Interviewer: What is the target, and where is the site?

Designer: It is a LysR-type helix-turn-helix domain-containing protein from Saccharospirillaceae, possibly just one domain of it. The binder, a nanobody, sits against helices near both ends of the chain and the C-terminal tail. All structures and binding effects here are a model's presumably reasonable guesses, not measurements.

Interviewer: The target sequence is: MIDLNLYRVFDAVYRERNLTLAGRRLGVSQPAVSNALGRLRSHYNDPLFIRRGREMRPTALAERIVPTVQQALMMLGETLEPGR

The starting nanobody, numbered sequentially, is: QVQLVESGGGLVQAGGSLRLSCAASGRTFNTYAMGWFRQAQGKEREFVATIYLFSGKTYYTNSVKGRFTISRDDATNTVYLQMNSLKPEDTAIYYCAAINVYYGNSNNWLSLVEYWGQGTQVTVSS

Co-folded model of the target and the binder:
Amino acid sequence: MIDLNLYRVFDAVYRERNLTLAGRRLGVSQPAVSNALGRLRSHYNDPLFIRRGREMRPTALAERIVPTVQQALMMLGETLEPGR
Amino acid sequence: QVQLVESGGGLVQAGGSLRLSCAASGRTFNTYAMGWFRQAQGKEREFVATIYLFSGKTYYTNSVKGRFTISRDDATNTVYLQMNSLKPEDTAIYYCAAINVYYGNSNNWLSLVEYWGQGTQVTVSS
């Protein structure tokens, strides 16, 4: 079973295109982001993101799965009520 | 990136009605919860209403409950705010917002906004 928390990291990297900024969004270190991305890469047998200068560019596979990943995360998020 | 475009603001007498519209990109409309915030002159931006994407649940600030209705139209990627029984205190710039209900670490709606529209003025005369 894939660790579903890896998809939180996938989405943060996709939105920020930068591992350090993804870590800031998630409240974790950049090495933690890099490690999680490495585990996700193993599941897909695909880089998912490729460094191009200071940017992490999504692969074709990453682009294909993004809509499903983001919708799943938002669906789970909708179980929360912020209360204000 | 993400573009939210509000329309429908204007001048209206107390007791009147207006309907605000927010056109969103298909990606934004199908990813985020959508909401409305408002900012009166000299005040901080405050939450008005939100509608969830998947559950369809709606939430309103207390001062607008029973008078305002948020809705969404999937055919046009548009979110609406129907404002009835308007009061002078509803006078504000109204902002459409794309709300990230997953990444928020705060328990208030304002902290969850990922993208803002440019705003539309609503003025309610007495």

Binder L53 hydrogen-bonds to target E78 through its backbone. Is the binder worse after L53R?

Designer: No, it is predicted to bind better, and this candidate becomes the parent sequence. The backbone bond stays and no new contact explains the gain, though a positive charge may suit the acidic surroundings.

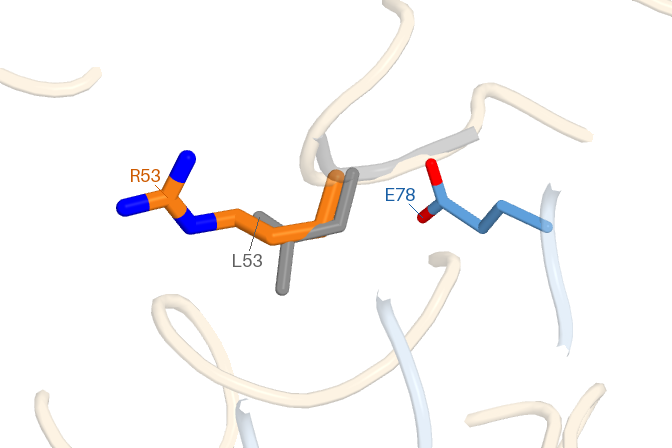
L53R beside target E78, with the old side chain gray, the new one orange and the target blue. These views use one predicted model apiece and draw its polar contacts as dashes; the discussion ignores those that don't recur across predictions.

Interviewer: Binder Y32, Y102 and Y103 hydrogen-bond to target R15, R8 and D11, respectively. Is a candidate with Y32H, Y102V and Y103R worse than the parent sequence?

Designer: Yes, far worse in the prediction. All three bonds disappear, and binder R103 lies against the similarly charged target R25. Any of these changes could contribute.

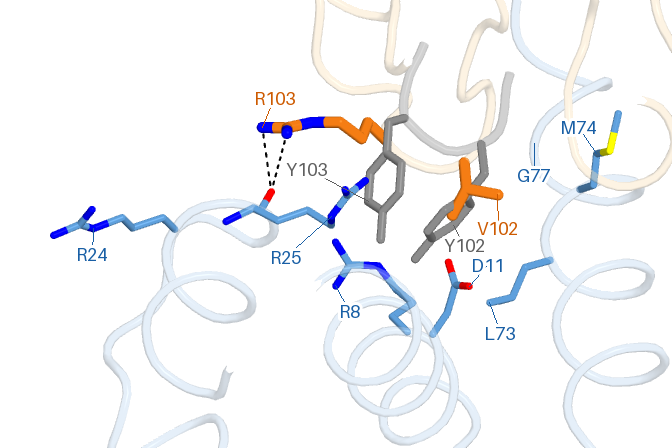
Y102V and Y103R with target R8, D11, R25 and L73.

Interviewer: Binder N100 rests against target M74. Does N100D improve recognition?

Designer: No, predicted recognition worsens sharply, despite new salt bridges to target R15 and R25. Burying a charge beside methionine may cost more than they repay.

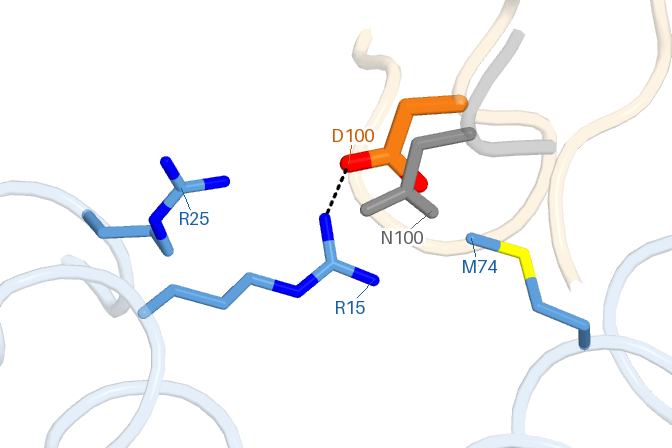
N100D with target R15, R25 and M74.

Interviewer: Binder F54 nestles among target Q71, M74, M75 and E78, while binder E114 forms salt bridges with target R15 and R25. Would F54Y with E114S leave binding unaffected?

Designer: No, binding is expected to drop. Tyrosine keeps the ring's contacts, whereas serine loses both bridges, making E114S the likelier cause, though it is not isolated.

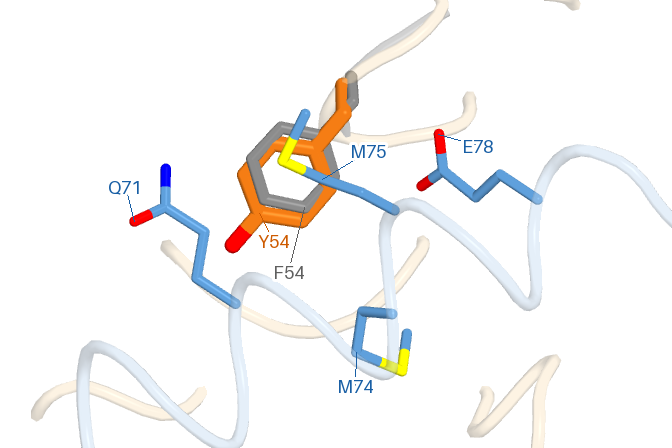
F54Y with target Q71, M74, M75 and E78.

Interviewer: Binder R27 hydrogen-bonds to target Y14, and binder I99 has no lasting contact. Do R27N and I99L make a weaker or stronger partner?

Designer: Apparently neither, as modelled, so the parent sequence stays. Both new residues only graze the target, suggesting that the bond to Y14 is dispensable.

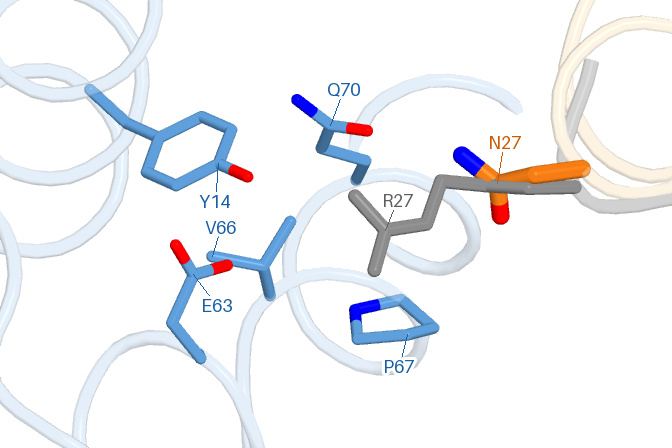
R27N with target Y14, P67 and Q70.

Interviewer: Binder Y32 hydrogen-bonds to target R15 and leans on M74. Is the binder worse after Y32F?

Designer: Yes, it is predicted to bind much worse. Phenylalanine still meets target M74 but cannot bond to R15. Since the edit removes only a hydroxyl, that bond probably matters greatly.

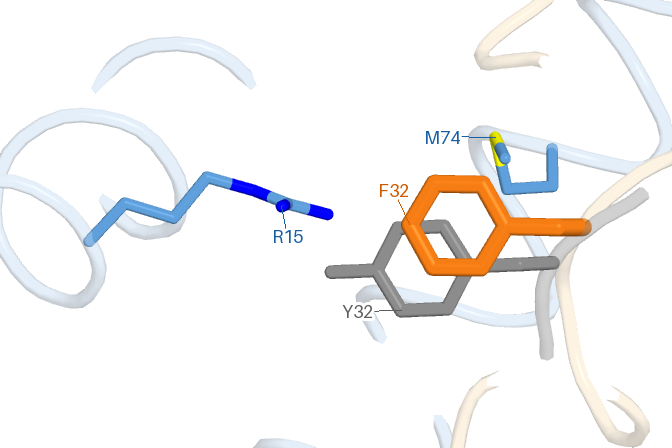
Y32F with target R15 and M74.

Interviewer: Binder N100 touches target M74, binder Y102 meets target R8 and L73, and binder G104 grazes target L80. Do N100D, Y102D and G104R improve recognition?

Designer: No, computed recognition is far poorer. The aspartates pair with target R25 and R8, but the new arginine also approaches R8, and the pose shifts. Repulsion may add to the harm N100D does alone.

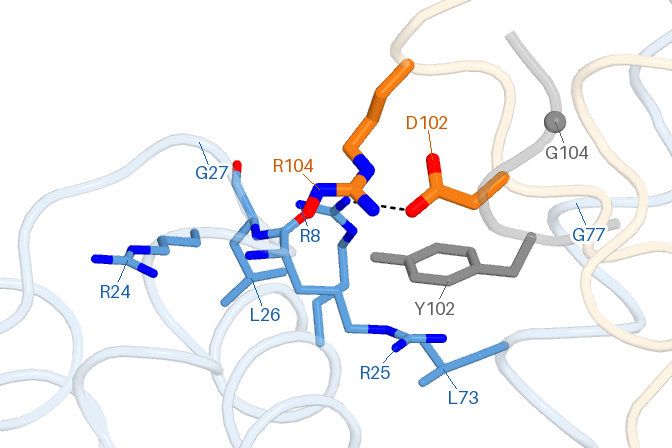
Y102D and G104R with target R8, R25 and L73.

Interviewer: Binder R27 bonds to target Y14, while binder Y103 bonds to target D11 and lies against R25. Would R27Q with Y103L leave binding unaffected?

Designer: No, predicted binding falls. Neither replacement holds a steady contact. Because an earlier candidate tolerates losing binder R27, I suspect Y103L.

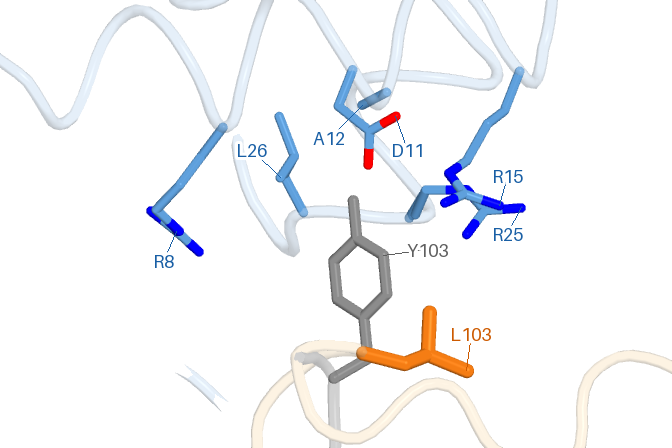
Y103L with target D11, R15 and R25.

Interviewer: Binder Y103 meets target D11 and R25, binder N107 touches target G83, and binder E114 bridges target R15 and R25. Do Y103D, N107D and E114D make a weaker or stronger partner?

Designer: Stronger, the prediction suggests, and this becomes the parent sequence. Binder D103 pairs with target R25, binder D114 keeps target R15, and binder D107 still touches target G83. Extra negative charge plausibly suits this arginine-rich surface, but no single edit can take credit.

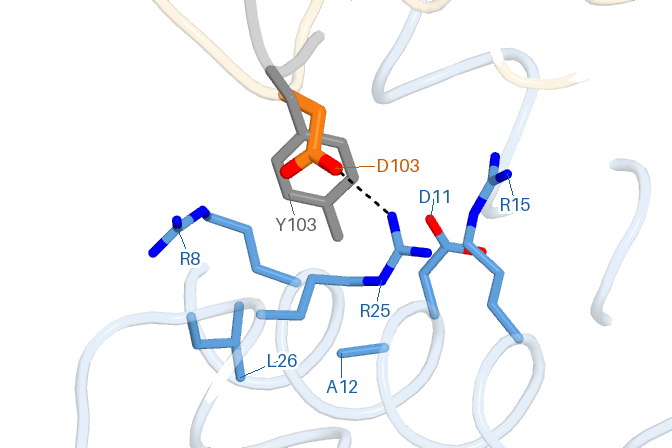
Y103D with target R8, D11, R15 and R25.

Interviewer: Binder T31 fits against target Q70, Q71 and M74. Is the binder worse after T31Y?

Designer: Yes, modelled binding is much worse. The tyrosine touches target P67 and Q71, giving up Q70 and M74. The ring is probably too large for threonine's niche.

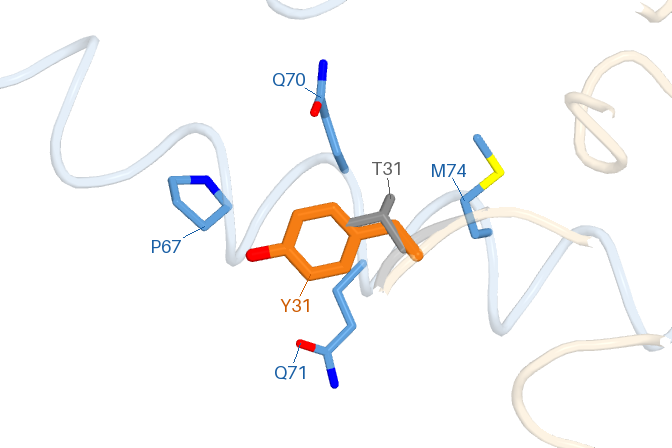
T31Y with target P67, Q70, Q71 and M74.

Interviewer: Binder D107 touches target G83. Is the D107V candidate worse than the parent sequence?

Designer: No, it is predicted to be equivalent, and is not carried forward. Valine merely brushes target G83 and R84, so the charge here seems to matter little.

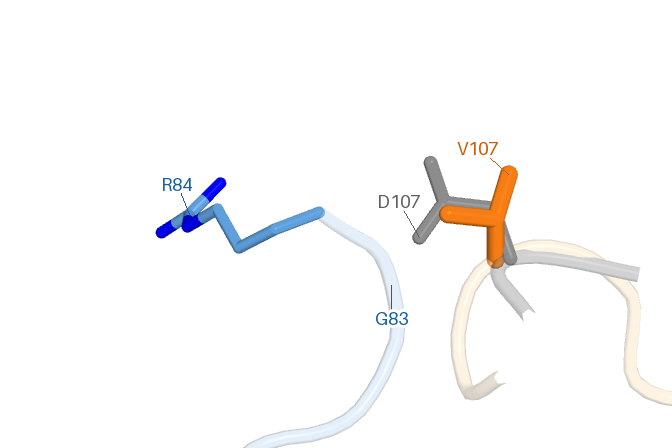
D107V with target G83 and R84.

Interviewer: Binder R27 now only skims the target, binder F54 covers target Q71, M74, M75 and E78, and binder V101 touches target G77 and E78. Do R27S, F54N and V101L improve recognition?

Designer: No, predicted recognition worsens. Serine holds no contact, and leucine adds one with target M74. Asparagine hydrogen-bonds to target Q71 and E78 but leaves M74. Polar bonds may be a poor substitute for the ring, although the edits are not separated.

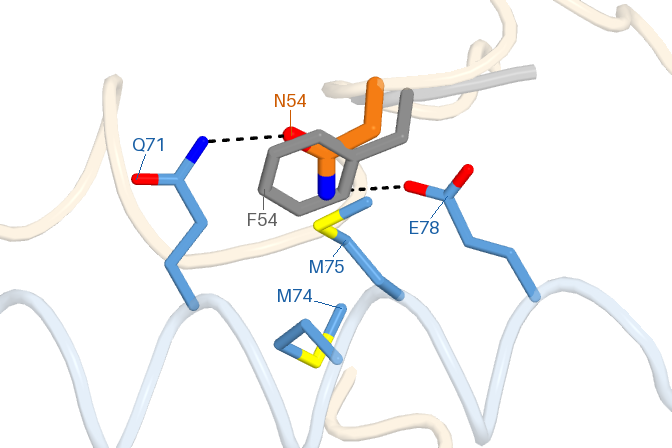
F54N with target Q71, M74, M75 and E78.

Interviewer: Binder N100 touches target M74, binder D103 pairs with target R25, and binder S111 has no steady contact. Would N100V, D103Y and S111A leave binding unaffected?

Designer: No, computed binding drops steeply, and the pose shifts. Valine meets target R15 instead of M74, tyrosine trades the salt bridge for bonds to target D11 and A12, and alanine stays clear. Both the lost asparagine and the lost charge may matter.

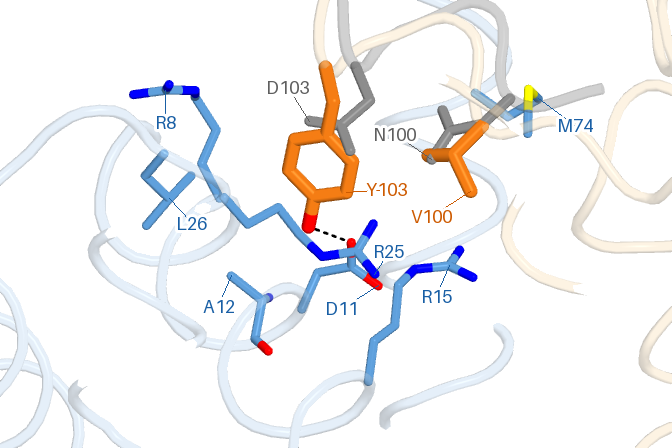
D103Y and N100V with target D11, R15, R25 and M74.

Interviewer: Binder R53 bonds to target E78 through its backbone. Does R53K make a weaker or stronger partner?

Designer: Neither, by prediction, so arginine stays. Lysine keeps the backbone bond, and either positive side chain appears to serve.

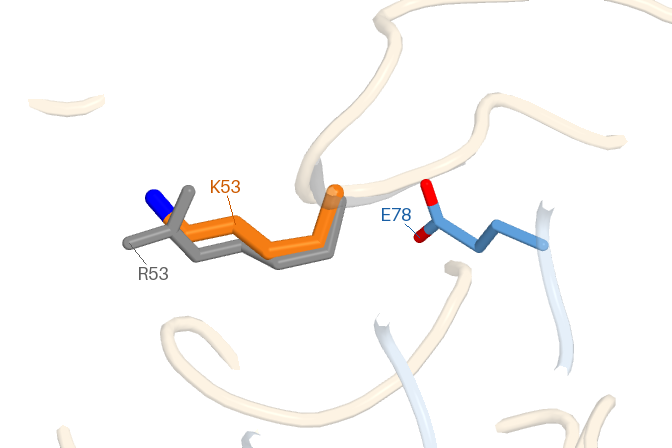
R53K with target E78.

Interviewer: Binder K57 forms a salt bridge with target E81. Is the binder worse after K57R?

Designer: No, it is expected to bind about the same, and lysine stays. Arginine makes no lasting contact, so this bridge to the tail probably contributes little.

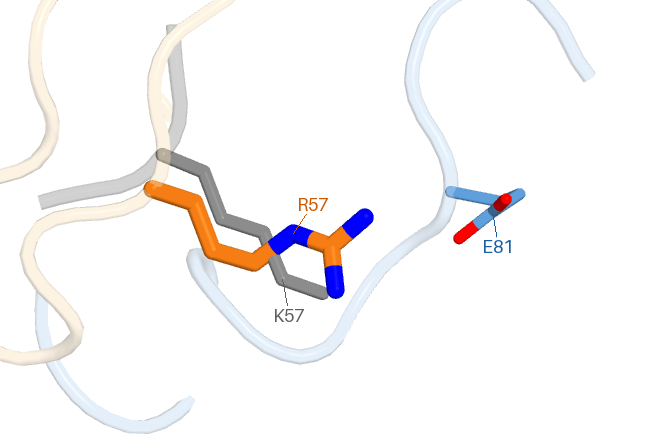
K57R with target E81.

Interviewer: Binder S55 hydrogen-bonds to target E78, while binder Y102 now bonds to target D11 and touches L73 and M74. Is a candidate with S55N and Y102Q worse than the parent sequence?

Designer: No, it is better in the prediction, and becomes the parent sequence. Asparagine lies against target E78 and bonds to its backbone, while glutamine preserves tyrosine's contacts. Binder D103 switches from target R25 to R8, and binder N105 gains a backbone bond with target G83. Either edit could underlie the gain.

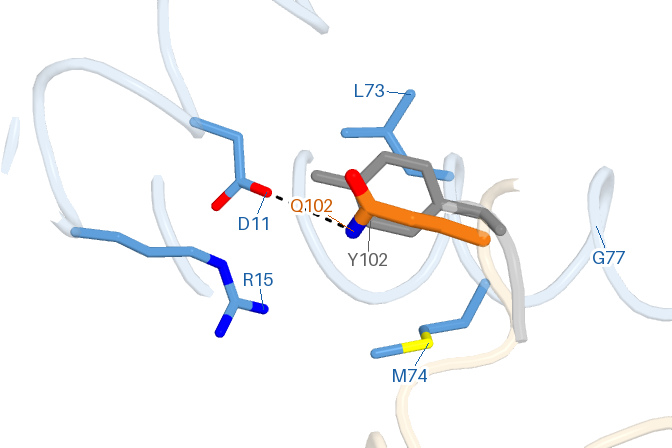
Y102Q with target D11, L73 and M74.

Interviewer: Binder Y52 rests on target E78, while binder R27 and V101 make only glancing contacts. Do R27S, Y52N and V101S improve recognition?

Designer: No, predicted recognition is far worse. The model cannot place this candidate reliably, so there are no contacts to explain why.

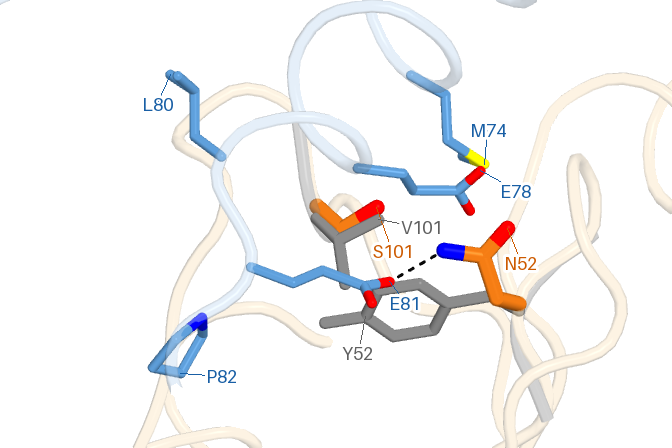
Y52N and V101S with target M74, E78 and L80.

Interviewer: Binder F54 still covers target Q71, M74, M75 and E78. Would F54V leave binding unaffected?

Designer: No, modelled binding drops. Valine retains target M75 and E78 but loses Q71 and M74. Being hydrophobic seems insufficient without the ring's reach.

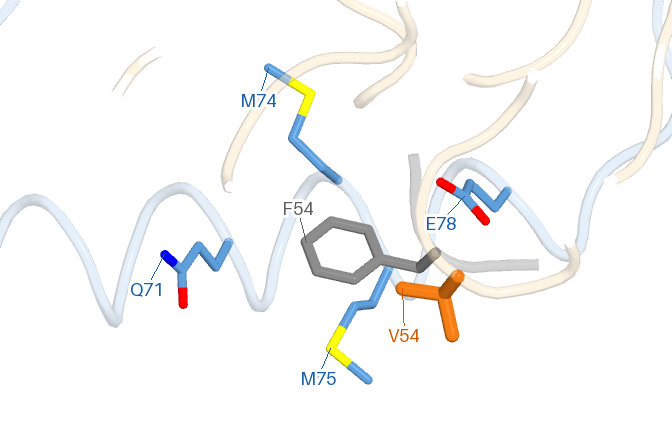
F54V with target Q71, M74, M75 and E78.

Interviewer: Binder T31 and N100 both touch target M74, and binder R53 bonds to target E78. Do T31L, R53Y and N100T make a weaker or stronger partner?

Designer: Much weaker, the prediction suggests, with no trustworthy pose to inspect. The cause is uncertain, though other candidates edited at binder positions 31 or 100 also fare badly.

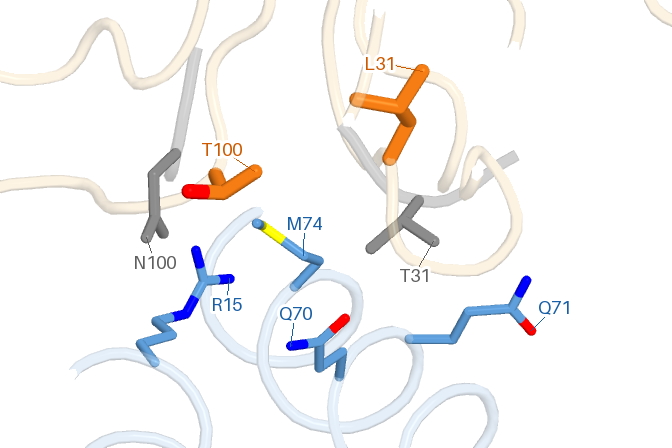
T31L and N100T laid onto the parent sequence's pose, with target R15, Q70, Q71 and M74.

Interviewer: Which design is best overall?

Designer: The one carrying L53R, S55N, Y102Q, Y103D, N107D and E114D. It is predicted to bind far better than the start, with a confidently modelled interface.

Its sequence is: QVQLVESGGGLVQAGGSLRLSCAASGRTFNTYAMGWFRQAQGKEREFVATIYRFNGKTYYTNSVKGRFTISRDDATNTVYLQMNSLKPEDTAIYYCAAINVQDGNSDNWLSLVDYWGQGTQVTVSS

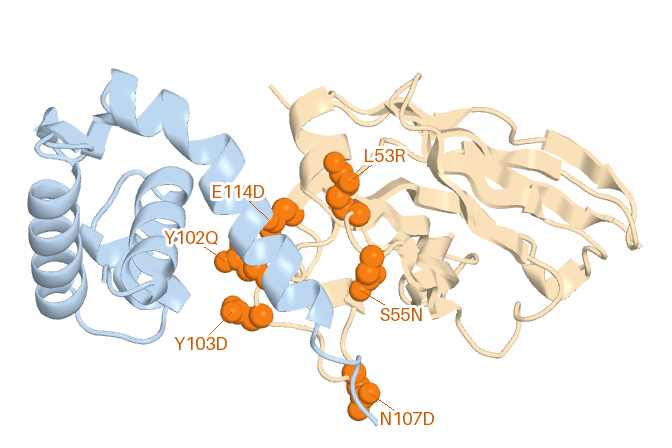
The final complex, with the target pale blue, the binder pale orange and side chains that differ from the start as orange spheres.

Interviewer: What does this target want from a binder?

Designer: The predictions favor a close fit around target M74, supplied by a small threonine at binder position 31, a neutral asparagine at 100 and an aromatic ring at 54. They also favor tyrosine at binder position 32, whose hydroxyl reaches target R15.

Around that core, they favor acidic binder residues at 103 and 114 facing the target's arginines, and a positive residue at 53 near target E78. Binder N55 and Q102, favored as a pair, supply hydrogen bonds to target E78 and D11. Binder positions 27, 57 and 107 appear more forgiving.

They argue against bulk at binder position 31, removing the hydroxyl at 32, shrinking 54, or placing aspartate at 100, even though it makes new salt bridges there.